Mutating an antibody Fv against a Herbaspirillum monooxygenase

The target was an antibiotic biosynthesis monooxygenase from an unclassified Herbaspirillum: MQKILISYSTRPERADENADLIRDVFDELRKTAPEGLRYMALRAANGQFFHFLQAPEGVEPFAQSEAFASFQWDIRTRLLAPAQRLDVTVVGSYGMTDDDS

The starting Fv, with its heavy chain (HC) and light chain (LC) each numbered sequentially, was: VH: EVQLQESGPSLVKPSQTLSLTCSVTGDSVTNHFRSWIRKFPGNKLEYMGYISFFGVANYHPSLKSRISITRDTSKNQYYLQLNSVTTEDTATYYCASEGDGVWGAGTTVTVSS VL: DIVLTQSPATLSVTPGDSVSLSCRASQSVGNNLHWYQQKSHESPRLLIKYASTLESGIPSRFSGSGSGTDFTLSINSVETEDFGMYFCQQDFAFPETFGGGTKLEIK

Predicted structure:
């Protein structure tokens, strides 16, 4: 399982639109229910967004996602600087993970 | 030190598929948006499309019906496929990284019968 | 598509001259405008990102200014290694587009 944290800040006037596009991704995921994907997207009050996702190694979980392609289409127009991607190791979790899915 | 290197055929016949590989060294292919850009004779540059660190590709609308950009994270490579080529596709093809501004040296592809 | 118009197409100068290269966008691109240098037989080299931020390792004689539709790359006291092609790129709207380039050549 690979674990990835992505962070970026949106232009303030584009933050609501960014959140709406992300919400559409999650609506699609509830219908497609891809195996092995765990994903949380967070919005901070200062316009910063975080995506934490966990997926099987070598799997491209959004390769066929129309909602993700739409979210991504013009993402650079919404950002203040390029997004950062980090591979991460979980140091601890409590009440956040549920492997019973 | 990050390096991108294009590889593939230098000559492709009309109506065939152009396939190119970009090998990434010094960085994971997943760490940046990875793009394909081509320079036509006469020095006009065209951004063809990209694959994001999410693994999702977006394409120039004029190419959308015949282009594919994919990657293989285990080989640290990403790929261009351009179907149904014509002589108008003769160009130097570059792979490039968004954000850090790193480009490959380019590979010249001629489409000729 | 957002069209970037660069002027002049060719700029002939003597080393030591200071020059300005223009890039005009057909619509506002905010600060999502970047400048590249490409010398013969070399990869393009990023000089300026986000209109005015100098890329690490680029000499301080290079600077960028502007926002919206009108952008300028300035070279203070041109050196012999600066001759080559310069082009602007926008990534405000997909598809990204490039200017036609300005050739900086020795007089």
């Amino acid at each position: 399982m690979q674990k990835i944290l992505i962070s970026y800040s949106t232009r303030p006037e584009r933050a609501d639109e960014n959140a709406d596009l992300i919400r559409d991704v999650f609506d699609e995921l509830r219908k497609t229910a891809p195996e092995g994907l765990r994903y949380m997207a967070l919005r901070a009050a200062n316009g910063q967004f975080f995506h934490f996702l966990q997926a099987p190694e070598g799997v491209e979980p959004f390769a066929q996602s129309e909602a993700f392609a739409s979210f991504q289409w013009d993402i650079r127009t919404r950002l203040l600087a390029p997004a950062q991607r980090l591979d991460v190791t979980v140091v601890g979790s409590y009440g956040m993970t549920d492997d019973d899915s | 030190e990050v390096q991108l290197q294009e590889s593939g055929p230098s000559l492709v016949k009309p109506s065939q598929t152009l396939s190119l590989t970009c090998s990434v060294t010094g960085d994971s292919v997943t760490n940046h948006f990875r793009s394909w850009i081509r320079k036509f004779p006469g020095n006009k540059l065209e951004y063809m499309g990209y694959i994001s660190f999410f693994g999702v590709a977006n394409y120039h609308p004029s190419l959308k019906s015949r282009i594919s950009i994919t990657r293989d994270t285990s080989k640290n490579q990403y790929y261009l496929q351009l179907n149904s080529v014509t002589t108008e596709d003769t160009a130097t093809y570059y792979c490039a990284s968004e954000g850090d501004g790193v480009w490959g040296a380019g590979t010249t592809v001629t489409v000729s019968s | 598509d957002i069209v970037l118009t660069q002027s002049p197409a060719t700029l002939s100068v003597t080393p030591g001259d200071s020059v300005s290269l223009s890039c005009r966008a057909s619509q506002s691109v905010g600060n999502n405008l970047h400048w590249y240098q490409q010398k013969s037989h070399e990869s393009p080299r990023l000089l300026i990102k986000y209109a005015s931020t100098l890329e690490s390792g680029i000499p301080s004689r290079f600077s960028g200014s502007g926002s919206g539709t009108d952008f300028t790359l300035s070279i203070n006291s041109v050196e012999t290694e600066d001759f080559g092609m310069y082009f602007c790129q926008q990534d405000f709207a997909f598809p990204e587009t490039f200017g036609g380039g300005t050739k900086l050549e020795i007089k």

All structures and effects on binding were computed predictions, not measurements.

The first trial tested HC F54Y in CDR-H2, and predicted binding dropped. HC F54 had packed against the target's I6 and L53, on strands, and F68, on a helix. Tyrosine kept all three and added F62, while HC P61 gained contact with target W73. The added contacts did not account for the drop, but a hydroxyl may have been costly to bury among such nonpolar side chains.

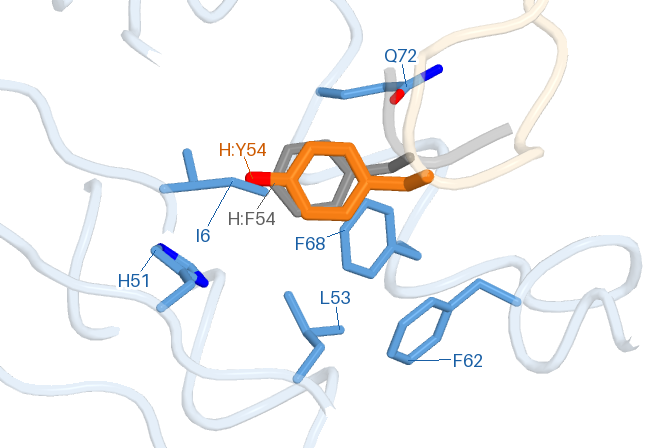
HC F54Y, with the old side chain in gray, the new one in orange, and target residues including I6, L53, F62 and F68 in blue. Each close-up shows one of several predicted models, with close polar atoms joined by dashes; the text goes by what most predictions agree on, which may be fewer bonds.

Introducing HC F54W and HC N58D together, both in CDR-H2, raised the predicted affinity. Tryptophan kept target I6 and F68, gave up L53, and reached H51, F62, F71 and I75. Aspartate retained the asparagine's packing on target W73 and added a hydrogen bond to Q72. Nearby, HC F53 picked up target Q84 and HC V56 lost A69. Either fuller occupation of the hydrophobic pocket or the new bond could have helped, and the trial did not separate them. Both mutations entered the parent sequence.

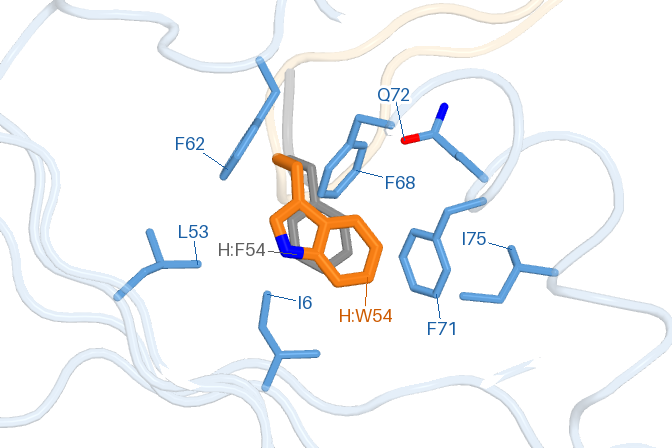
HC F54W with target I6, F62, F68, F71 and I75.

HC N31Y in CDR-H1 was likely neutral for binding, according to the prediction. Asparagine had hydrogen-bonded to R85 on a target strand, and tyrosine packed against that residue instead. Arginine can partner both polar groups and aromatic rings, so the exchange may have been an even one. The parent sequence kept N31.

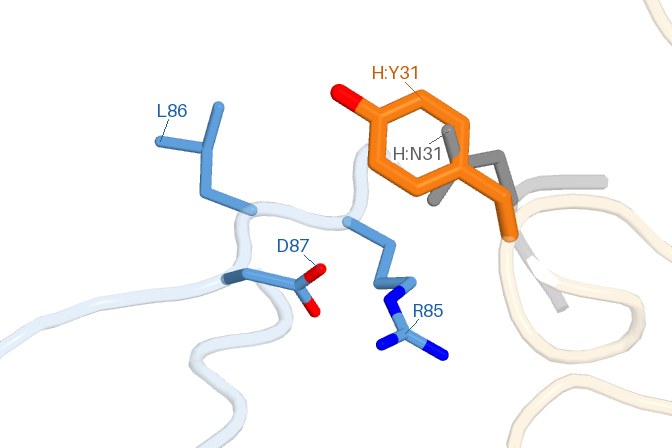
HC N31Y with target R85, L86 and D87.

HC E98F in CDR-H3 rendered the modelled binder neither more nor less potent. Glutamate had formed a salt bridge with R76 on a target helix, whereas phenylalanine packed on R76 and P82. The new packing perhaps made up for the lost charge pair, and the mutation was not retained.

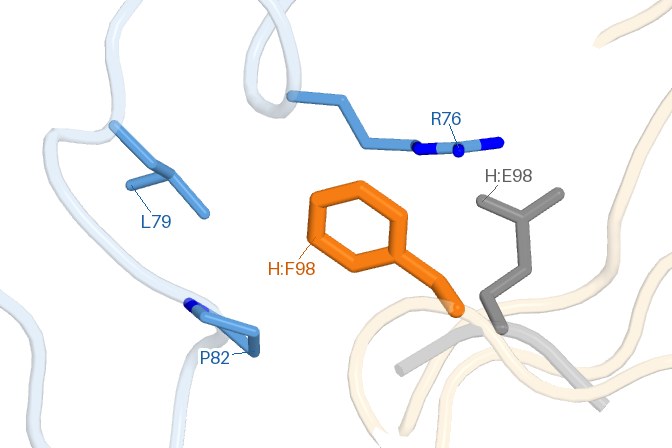
HC E98F with target R76, L79 and P82.

The binder bearing HC A57L in CDR-H2 was predicted to underperform the parent sequence. Alanine only grazed target Q72, and leucine did no more, so the contacts left the decline unexplained. Alanine stayed.

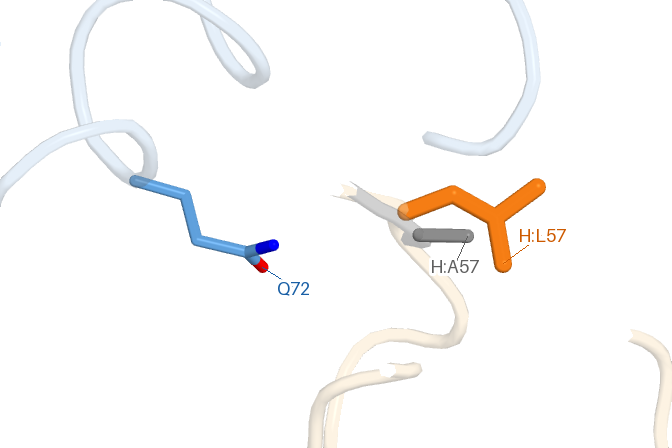
HC A57L with target Q72.

With LC F92N in CDR-L3, computed binding held steady. Phenylalanine made only slight contact with target T77 in the parent sequence, and asparagine lightly brushed T77 and R11. Such a peripheral position seemed to tolerate either a ring or a small polar group. The parent sequence was unchanged.

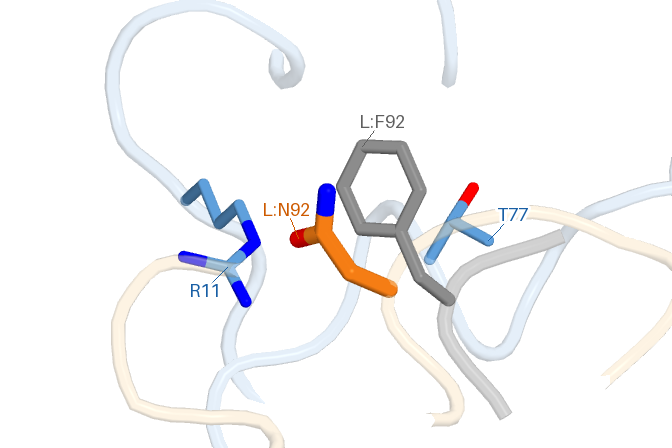
LC F92N with target R11 and T77.

Introducing HC F33Y in CDR-H1 along with HC W54R sharply lowered the predicted affinity. HC F33 had rested against target I75, and HC W54 had filled the pocket around I6, F62, F68 and F71. The variant could not be placed on the target with confidence, so its contacts were unknown. Putting a charge into that pocket was a plausible cause, although the tyrosine may have contributed. Both mutations were discarded.

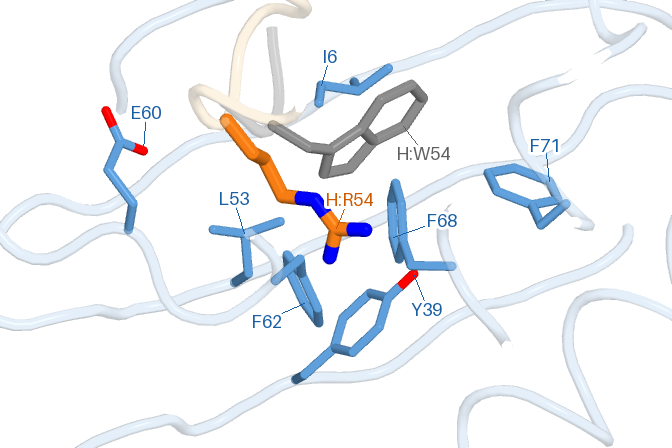
HC W54R, laid onto the earlier design's pose, with target I6, F62, F68 and F71.

The CDR-H2 pair HC F53Y and HC V56I was likely very detrimental to predicted binding. Tyrosine kept the phenylalanine's packing on target I6, A83 and R85, lost Q84, and hydrogen-bonded to the A83 backbone. Isoleucine reproduced the valine's contacts with target F62, F68 and Q72, while HC W54 lost I75. These small shifts hardly explained so large a decline. Extra bulk on either side of the tryptophan may have disturbed its fit, but neither mutation could be singled out, and neither was kept.

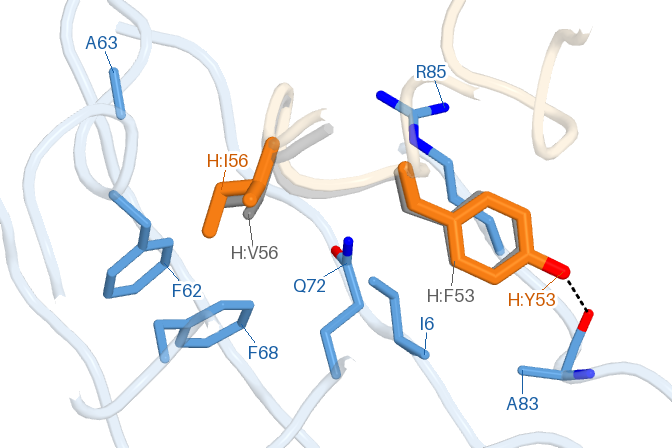
HC F53Y and HC V56I with target I6, F62, F68, Q72, A83 and R85.

HC S52Y in CDR-H2 made the binder less potent in the prediction. Serine had hydrogen-bonded to Q72 on the target helix, and tyrosine merely packed against it. A short hydroxyl side chain apparently suited this glutamine better than a large ring did, and S52 remained.

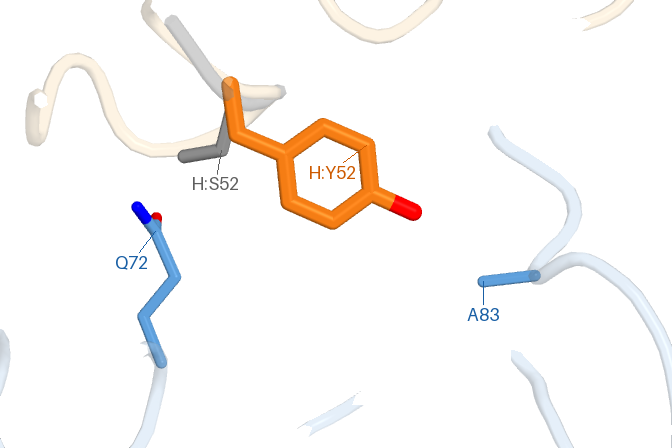
HC S52Y with target Q72 and A83.

The binder carrying LC D91W in CDR-L3 was predicted to perform like the parent sequence. Aspartate had only skimmed target R76, whereas tryptophan packed on it. HC T73 also gained a hydrogen bond to the backbone of target G58, and HC F53 lost Q84. Closer contact with R76 from this position brought no net benefit, and the mutation was set aside.

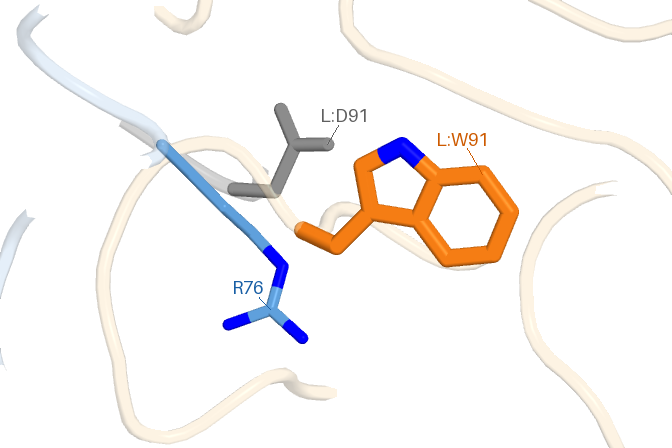
LC D91W with target R76.

The next trial tested LC E96R in CDR-L3, and modelled binding stayed level. Glutamate's salt bridge with target R76 gave way to two positive charges close together, which would ordinarily be unfavorable. However, LC D91 formed its own salt bridge with R76 and may have compensated. HC Y50 lost its packing on target R76, and HC F53 lost Q84. The parent sequence kept E96.

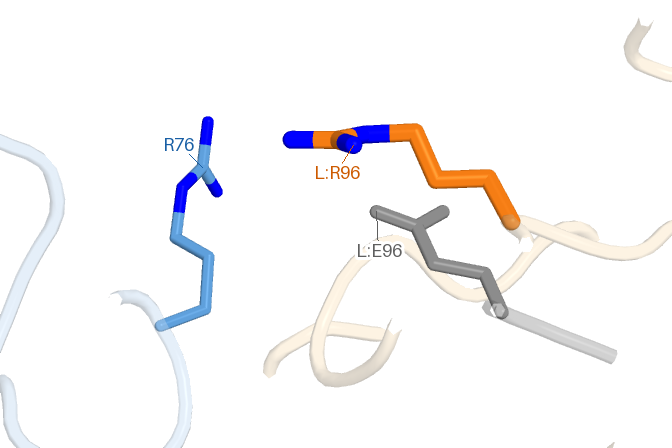
LC E96R with target R76.

Introducing HC F33D in CDR-H1 raised the computed affinity. Phenylalanine had packed on target I75, whereas aspartate formed a salt bridge with neighboring R76. The gain came even though HC Y50, F53 and W54 lost their packing on target R76, Q84 and F71, respectively. This suggested that a well-placed charge was worth more here than the ring and those lost contacts. D33 joined the parent sequence.

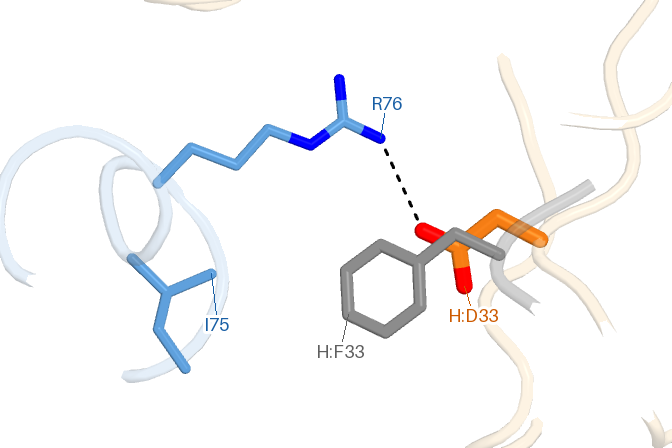
HC F33D with target I75 and R76.

LC E96W was likely beneficial for predicted binding. Tryptophan replaced the glutamate's salt bridge to target R76 with packing against the same residue. The backbone of LC F94 gained a hydrogen bond to target D74, while HC Y50 lost both its bond and its packing with Q72. With HC D33 already pairing with the arginine, a broad ring capable of a cation–π interaction may have been more useful than another acid. The mutation was carried forward.

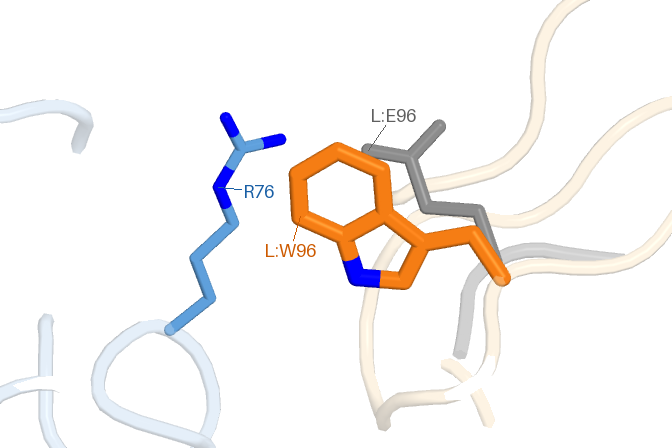
LC E96W with target R76.

LC A93F in CDR-L3 rendered the binder more potent, as modelled. Alanine had scarcely reached target D74 and T77, but phenylalanine packed on T77. Packing also appeared between LC F92 and target R76, HC F53 and target A83, and HC W54 and target F71. The ring probably covered unused helix surface and may have helped the wider interface settle. F93 was added to the parent sequence.

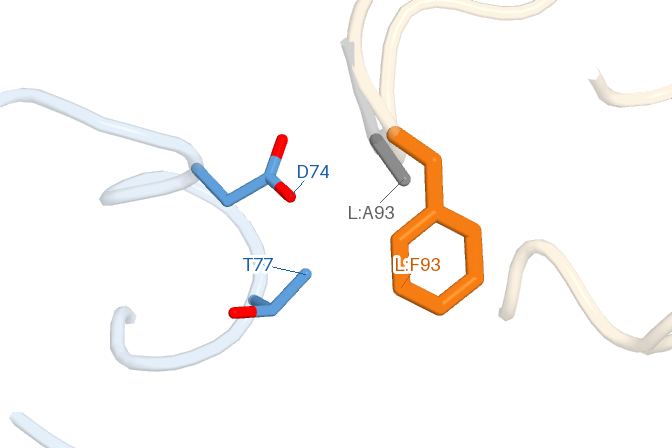
LC A93F with target D74 and T77.

The binder bearing HC D58Y was predicted to fall far below the parent sequence. Aspartate had hydrogen-bonded to target Q72 and packed on W73. Tyrosine packed on A69, Q72 and W73 but hydrogen-bonded to the A69 backbone instead. Although HC W54 gained contact with target Q72, HC V56 lost its backbone bond and packing there, and LC F94 lost its bond to target D74. The bulky ring seemed to disrupt a polar network that its own contacts could not replace, so D58 stayed.

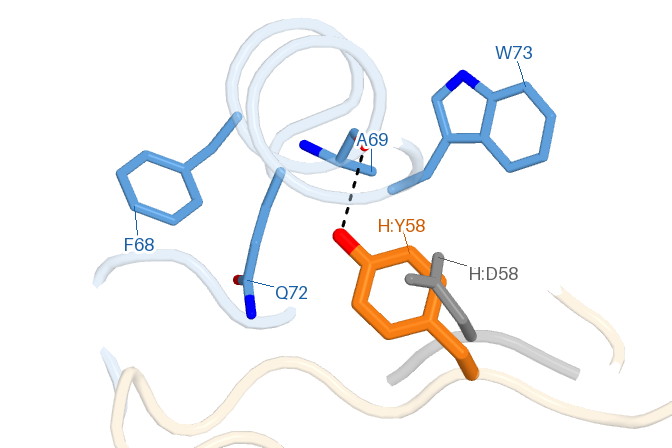
HC D58Y with target F68, A69, Q72 and W73.

With LC W96L, predicted binding fell. Tryptophan had packed on target R76, which leucine hardly reached. LC D91 also lost a salt bridge with R76, and LC Y50 lost its packing on target P82. Hydrophobicity alone was evidently insufficient, pointing to the size or aromatic face of tryptophan as its advantage. The parent sequence kept W96.

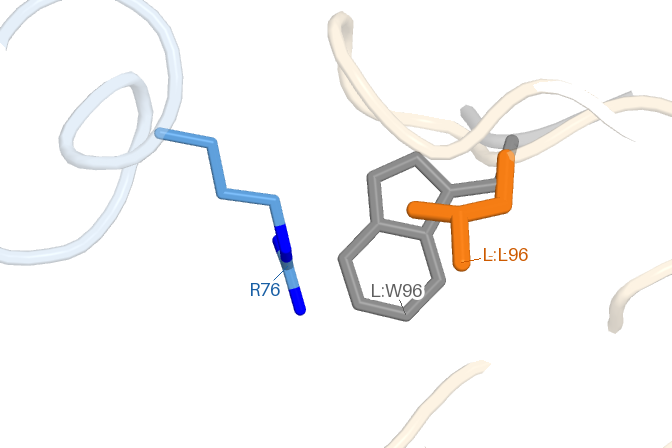
LC W96L with target R76.

Introducing HC T30I in CDR-H1 with HC S52G lowered the expected affinity. Threonine had hydrogen-bonded to target R85 through both its backbone and its side chain, whereas isoleucine only packed there. Glycine gave up the serine's bond to target Q72 and made little contact. Losing these bonds was the probable cause, though the cost could not be divided between the mutations. Neither was adopted.

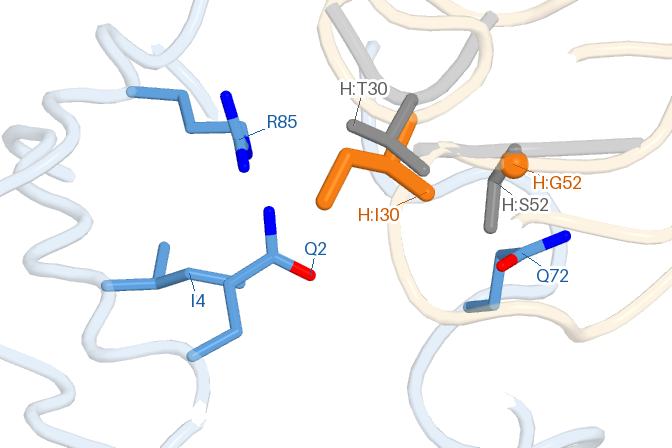
HC T30I and HC S52G with target Q72 and R85.

HC F53L was likely neutral for computed binding. Leucine packed on target I6, A83 and R85 just as phenylalanine had, suggesting that this position did not require a ring. HC T30 gained packing on target R85 but lost its backbone bond to it, and HC N31 lost its bond too. The parent sequence kept F53.

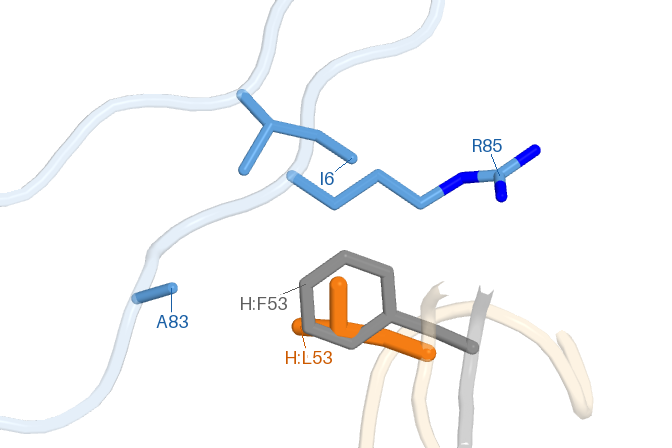
HC F53L with target I6, A83 and R85.

The best design combined HC F33D, F54W and N58D with LC A93F and E96W. It was predicted to bind far better than the starting Fv, with a confidently modelled interface. Its sequence was: VH: EVQLQESGPSLVKPSQTLSLTCSVTGDSVTNHDRSWIRKFPGNKLEYMGYISFWGVADYHPSLKSRISITRDTSKNQYYLQLNSVTTEDTATYYCASEGDGVWGAGTTVTVSS VL: DIVLTQSPATLSVTPGDSVSLSCRASQSVGNNLHWYQQKSHESPRLLIKYASTLESGIPSRFSGSGSGTDFTLSINSVETEDFGMYFCQQDFFFPWTFGGGTKLEIK

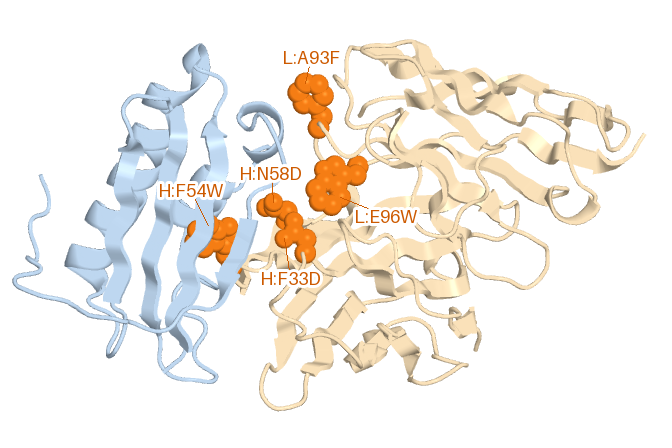
The whole final complex, with the target in pale blue, the binder in pale orange, and side chains that differ from the start as orange spheres.

Overall, the predictions favored a large, mostly nonpolar anchor in the target pocket lined by I6, L53, F62, F68 and F71. The best design placed tryptophan there at HC 54, flanked by hydrophobic HC F53 and V56. Around target Q72, they favored small hydrogen-bonding side chains, namely HC S52 and D58. Target R76 was best served by an acid at HC 33 and a broad aromatic ring at LC 96, and T77 by a ring at LC 93. HC T30 and N31 supplied hydrogen bonds to target R85, although the N31 bond appeared replaceable.

The predictions disfavored tyrosine at HC 52, 54 or 58 and leucine at HC 57 or LC 96. Paired mutations also argued, less conclusively, against a charge in the pocket, added bulk on both sides of the anchor, and removal of the hydroxyls at HC 30 and 52. Extra contacts offered little when they came at the expense of the hydrogen bonds around target Q72.